The target was RNA pyrophosphohydrolase from Alphaproteobacteria. Its site was a largely acidic surface where a helix meets the edge of a sheet, with a hydrophobic patch between them.

Target sequence: MIQSEQESLPYRQCAGIVLFNNSGMVLVGKRIDQISEAWQMPQGGIDANEEPLEAALRELEEEINTANVEILAESKNWYQYDLPKNLRGKLWKGKYRGQNQKWFAMKYLGEDNEIQPQSVKKPEFDDWKWVDIEDLPRVAIKFKQDIYRSISVEFYEISKSLREKINSV

The starting binder was a minibinder of 65 residues with two helices: MKEREREKEQFALFLSLFERFLQRFLRNGQRSEKGRKRLRRFQKLFFQQRKRFQKRMEELEKRER

Here is the predicted structure of the unmutated complex.
Amino acid sequence: MIQSEQESLPYRQCAGIVLFNNSGMVLVGKRIDQISEAWQMPQGGIDANEEPLEAALRELEEEINTANVEILAESKNWYQYDLPKNLRGKLWKGKYRGQNQKWFAMKYLGEDNEIQPQSVKKPEFDDWKWVDIEDLPRVAIKFKQDIYRSISVEFYEISKSLREKINSV
Amino acid sequence: MKEREREKEQFALFLSLFERFLQRFLRNGQRSEKGRKRLRRFQKLFFQQRKRFQKRMEELEKRER
């Protein structure tokens, strides 16, 4: 696909989840179809007539087998990126120029053993872990690092607040 | 208190998200079984999160006394 044709394509509308545990760490998963050691936060497309929060909750349950959460925040803006050159025309049957993402901070209320990404109908992750929010850009695949840096900055104070609750009492 | 104000701000944000869902739901007029299930799921989320918020505010009030 030439660059001018990509500029005419729509963005895929997506919702993502920054899922915190009690210590303020963030859940990331390792995609089954990825060779690299890159990790990502749960995310997926918003269906027609779906609010972004609805999509976030549905995608979370579909990807890690639980949505036992409390809602903490919605990102102030949508985060947008264009597909990198090497993926143009290869993803989503060439229908989208990139993604337009709304992010939700949530607190996980369950136990770690309830997080079972391979127990879902169509597994997307084969591993998962908690990471410090400051580490999000470092663990992400290269073309997501700038977006993940922005997300980590926006939600840093939520992570800090959760860490302070653990330490203060 | 900083913790008390943070809790109030987070709950207010949650309320605005719930209200946006309701407005879209009512505007689209979804009377189907699928629509009703979506509504019940969000009502359950709202009730549970409000209950937790109220409990935390009571705990903070006791600590401040």

Structures and outcomes alike were computed rather than measured, with each effect inferred by comparing modelled interfaces.

On the target, L53, L57, I71 and F104 formed the patch, bordered by E51, E54, E61, E70 and E74, with S161 and K165 on another helix. The binder laid F14, L17, F21 and F42 against this surface and met the glutamates with arginines. Each design was made from the current lead, initially the starting binder, and compared with it.

The first design, L17V, gave a large predicted loss. In the binder's first helix, L17 had packed against the target's L53, E74 and F104, whereas with valine the binder could not be placed with confidence. Valine is shorter and less suited to helices, so it probably failed to fill the same space.

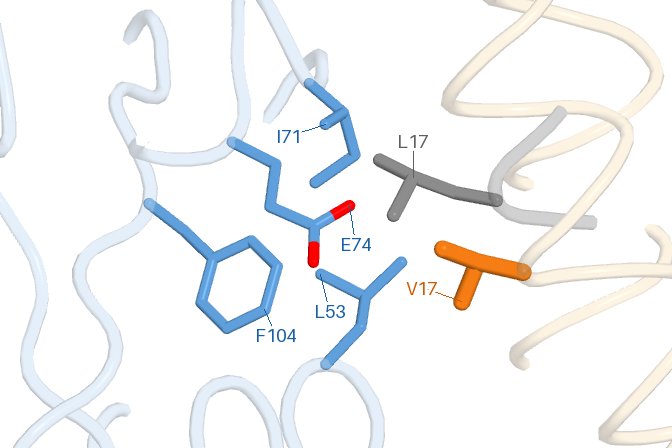
L17V is shown with target residues L53, I71, E74 and F104, with the old side chain gray, the new one orange and the target's residues blue. In every panel, a dashed line is a polar contact in that particular model; some don't hold up in repeat predictions, and the text doesn't count them.

F14V/R41V left the prediction essentially unchanged. The binder's F14 had rested on the target's I71, which valine only grazed, and V41 in the second helix gave up the arginine's salt bridge to target E61. Binder L17 also lost touch with target E74. New contacts may have compensated, among them a hydrogen bond from binder Q10 to target E70 and packing of binder L45 on target L57. The lead stayed as it was.

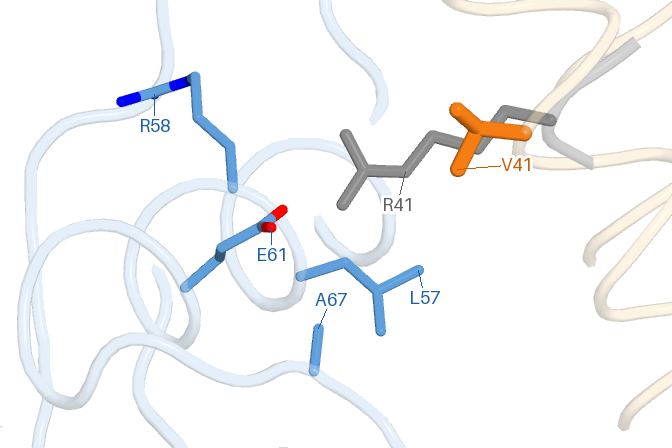
R41V is shown with target residues L57, R58, E61 and A67.

S16K made no appreciable predicted difference and was not kept. Neither serine nor lysine at this first-helix position held a steady contact with the target, so the added positive charge apparently found no partner.

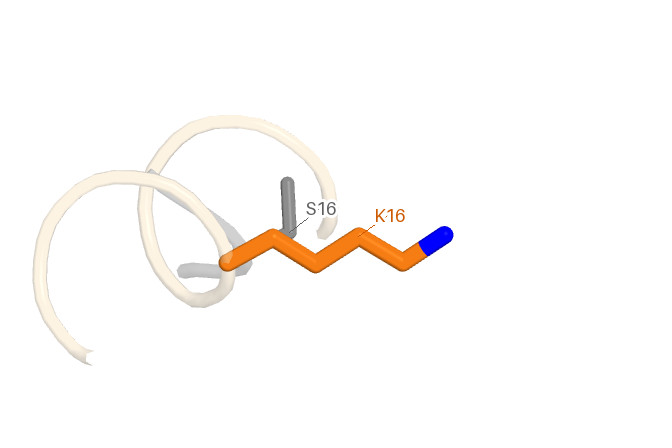
S16K is shown, with no target residue close enough to be drawn.

A large predicted loss followed F21R. The binder's phenylalanine had lain against the target's E51 and E54, and the arginine version had no reliable docked position. Although a positive charge might seem suited to two glutamates, the result suggested that this spot needed a broad ring to cover their nonpolar stems.

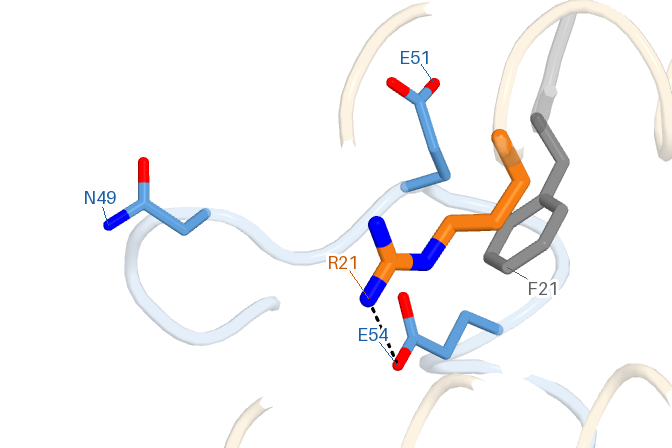
F21R is shown with target residues N49, E51 and E54.

E3A/R56Y came out as a large predicted loss. Near the binder's N-terminus, E3 had packed against the target's K165, while R56, late in the second helix, had formed a salt bridge with target E70. With both charges removed, the model could not settle on a complex, and this design alone could not divide the cost between them.

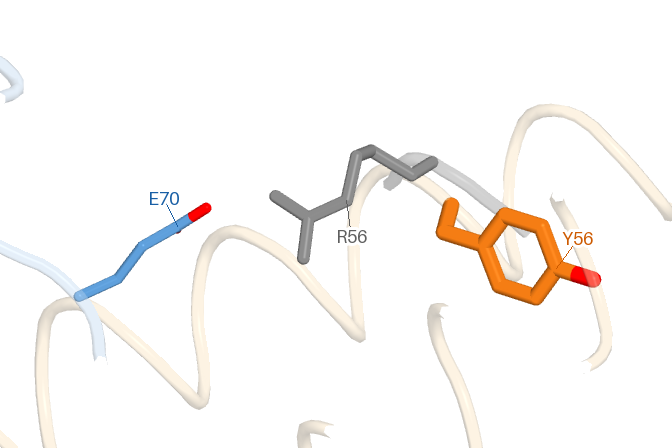
R56Y is shown with target residue E70.

With R24N, the prediction held level. The binder's R24, in the first helix, had packed on the target's E51 and formed a salt bridge with it. Asparagine kept the packing and offered a hydrogen bond instead, while binder F21 lost its contact with E51. A neutral polar partner seemed sufficient here, but the substitution was not carried forward.

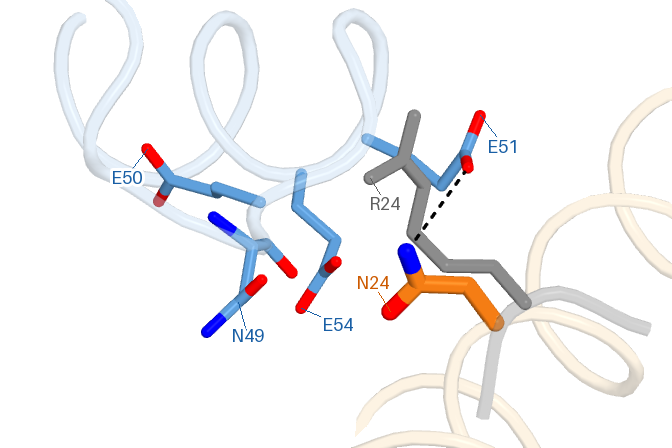
R24N is shown with target residues N49, E50, E51 and E54.

R56Y on its own produced a predicted loss. The binder's tyrosine packed against the target's K165 in place of the salt bridge to E70, apparently a poor exchange beside an acidic strand. The loss was smaller than that of E3A/R56Y, which implied that E3A had added to the damage in that pair.

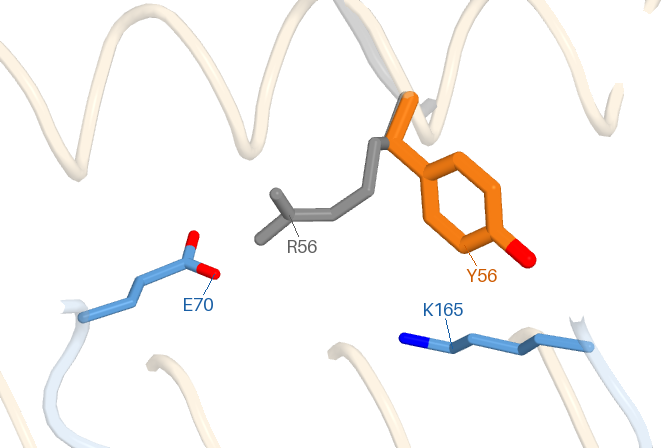
R56Y is shown with target residues E70 and K165.

R24K brought neither a predicted gain nor a loss, and the lead was retained. Lysine preserved the packing and salt bridge with the target's E51, and it added packing on N49 and a hydrogen bond to the backbone of E50. Together with R24N, this suggested that the binder could meet this loop with several polar side chains, and that extra contacts there need not help.

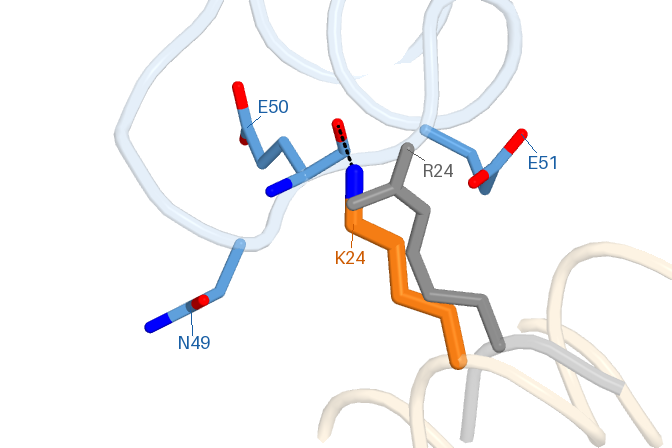
R24K is shown with target residues N49, E50 and E51.

K2T/Q43T delivered a predicted gain and became the current lead. Neither position, one in the binder's N-terminal loop and the other in its second helix, touched the target steadily before or after. Elsewhere, binder R24 and R38 picked up packing on target N49 and E54 respectively, and binder F21 slipped off E51. These shifts had also appeared in designs that brought no gain, so the contacts did not explain the result, and neither substitution could be credited alone.

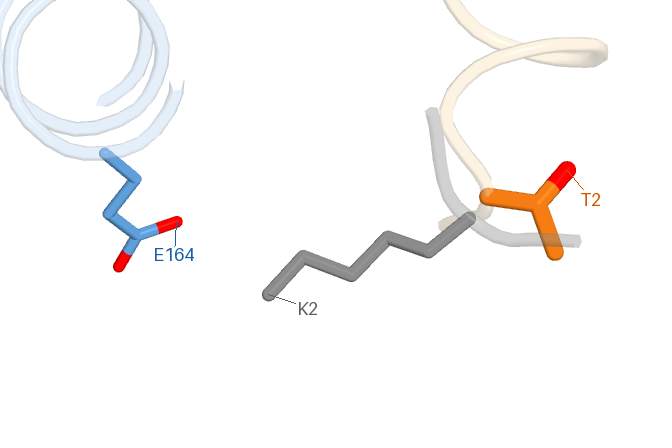
K2T is shown with target residue E164.

On this new lead, R41F resulted in a predicted loss. The binder traded its salt bridge to the target's E61 for packing on L57. Since valine had been tolerated here alongside F14V, the missing charge was perhaps only part of the cause, and a bulky ring may have fitted poorly at this polar margin.

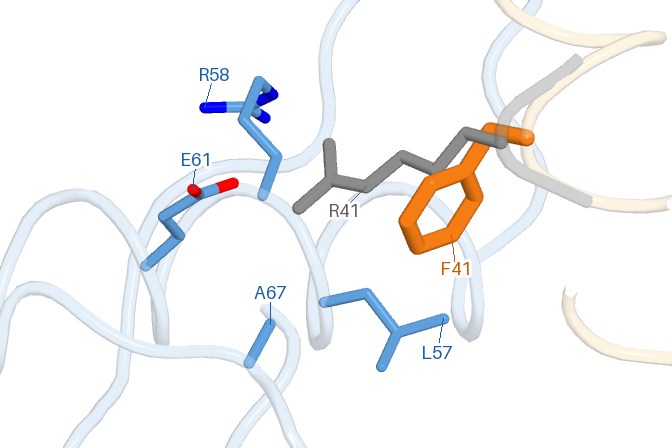
R41F is shown with target residues L57, R58, E61 and A67.

For F42D, the predicted loss was large. From the binder's second helix, F42 had covered the target's L53, E54 and L57, and no dependable complex emerged with aspartate. The substitution removed a large hydrophobic surface and put a negative charge near E54, both plausible reasons for the outcome.

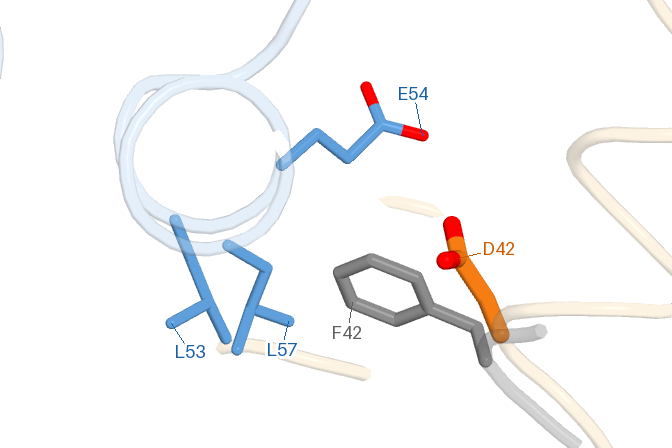
F42D is shown with target residues L53, E54 and L57.

E7V/R41F led to a large predicted loss. The binder's E7, early in the first helix, had formed a salt bridge with the target's K165, whereas valine made no lasting contact. F41 again swapped E61 for L57, and binder R52 lost its salt bridge to target E70. Because R41F alone had cost less on the same lead, E7V appeared responsible for the extra loss, probably by loosening this end of the interface.

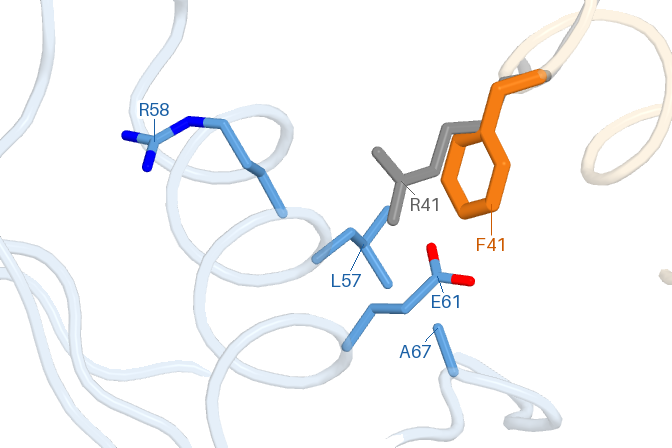
R41F is shown with target residues L57, R58, E61 and A67.

R24Y/F42K registered a large predicted loss, leaving the binder's placement uncertain. Its R24 had engaged the target's N49 and E51, and its F42 had packed on L53, E54 and L57. Given the F42D result, losing the phenylalanine was the likelier cause, with neither charge able to replace a ring against two leucines. R24Y was not tested separately, however.

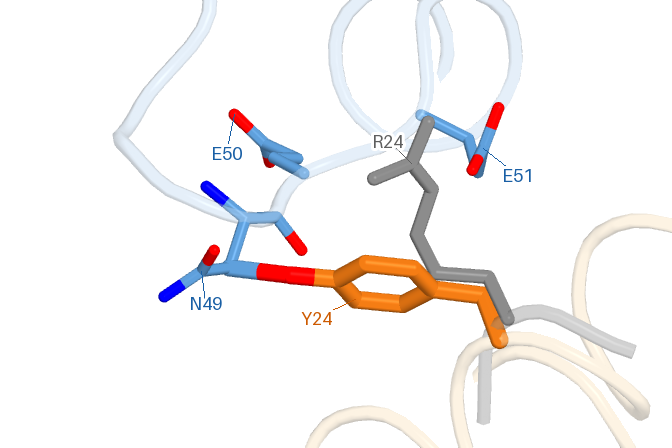
R24Y is shown with target residues N49, E50 and E51.

F21W earned a predicted gain and joined K2T/Q43T in the current lead. In the previous lead, the binder's F21 had packed only on the target's E54. Tryptophan spanned both E51 and E54 and donated a hydrogen bond to E54, although binder R38 stopped packing on that residue. The indole probably suited this spot because it combined the flat aromatic face that arginine lacked with an NH group for the carboxylate.

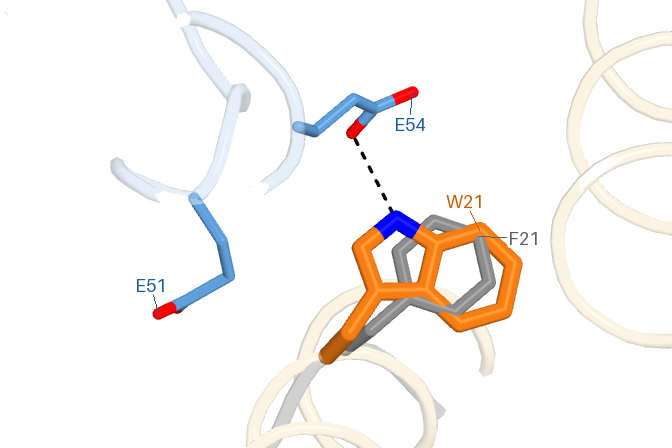
F21W is shown with target residues E51 and E54.

L13I/R41F amounted to a predicted loss. Isoleucine kept the contact that the binder's L13, in the first helix, had made with the target's A73, and F41 once more exchanged E61 for L57. Binder L17 lost its packing on target L53, Q49 its packing on target I71, and R38 its hydrogen bond to the backbone of target N49. R41F had already been unfavorable by itself, so the effect of L13I remained unclear.

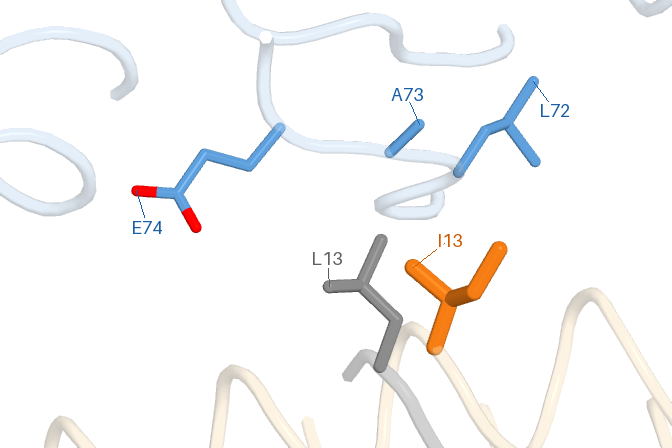
L13I is shown with target residues L72, A73 and E74.

Q10R/L17Y ended in a large predicted loss. The binder's R10 packed on the target's L72 as glutamine had, and Y17 kept the leucine's partners, L53, E74 and F104, while adding a hydrogen bond to E74. Around them, however, binder E7 left target K165 and sat near the like-charged E70, F14 came off target I71, and R20 lost its salt bridge to target E51. The larger tyrosine may have displaced the first helix, though Q10R could also have contributed.

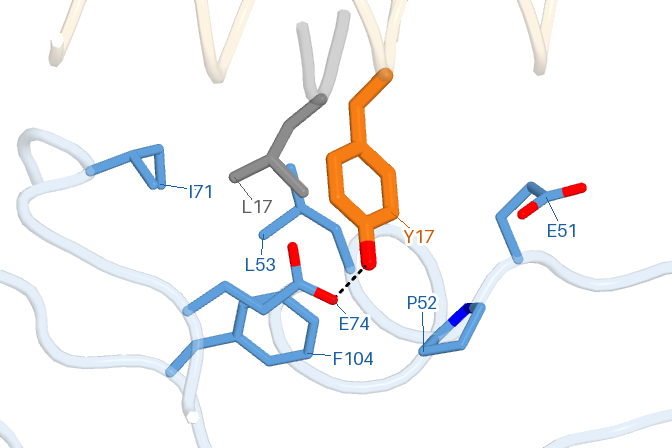
L17Y is shown with target residues E51, P52, L53, I71, E74 and F104.

The best design overall was K2T/F21W/Q43T, a predicted gain over the start with a confidently modelled interface.

Final sequence: MTEREREKEQFALFLSLFERWLQRFLRNGQRSEKGRKRLRRFTKLFFQQRKRFQKRMEELEKRER

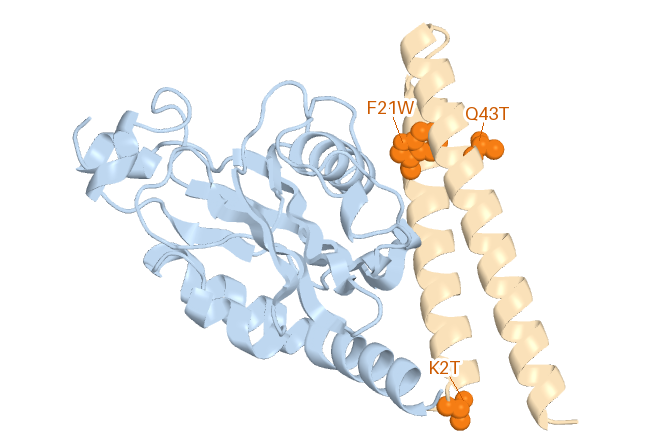
The final complex is shown with the target pale blue, the binder pale orange and the side chains that differ from the start as orange spheres.

Taken together, the predictions favored a binder with a closely fitted hydrophobic center at positions 17, 21 and 42. Leucine at 17 suited the target's L53 and F104, phenylalanine at 42 covered L53 and L57, and position 21 did best with an aromatic ring that could also hydrogen bond to E54. Around that center, they favored complementary charges, notably glutamate at 7 for the target's K165 and arginine at 56 for E70. Position 24 accepted arginine, lysine or asparagine, position 16 tolerated lysine, and threonines at 2 and 43 helped as a pair for unexplained reasons. The changes to avoid were charged side chains at 21 or 42, valine at 7 or 17, phenylalanine at 41 and tyrosine at 56, with alanine at 3 and tyrosine at 17 suspect from their showing in pairs.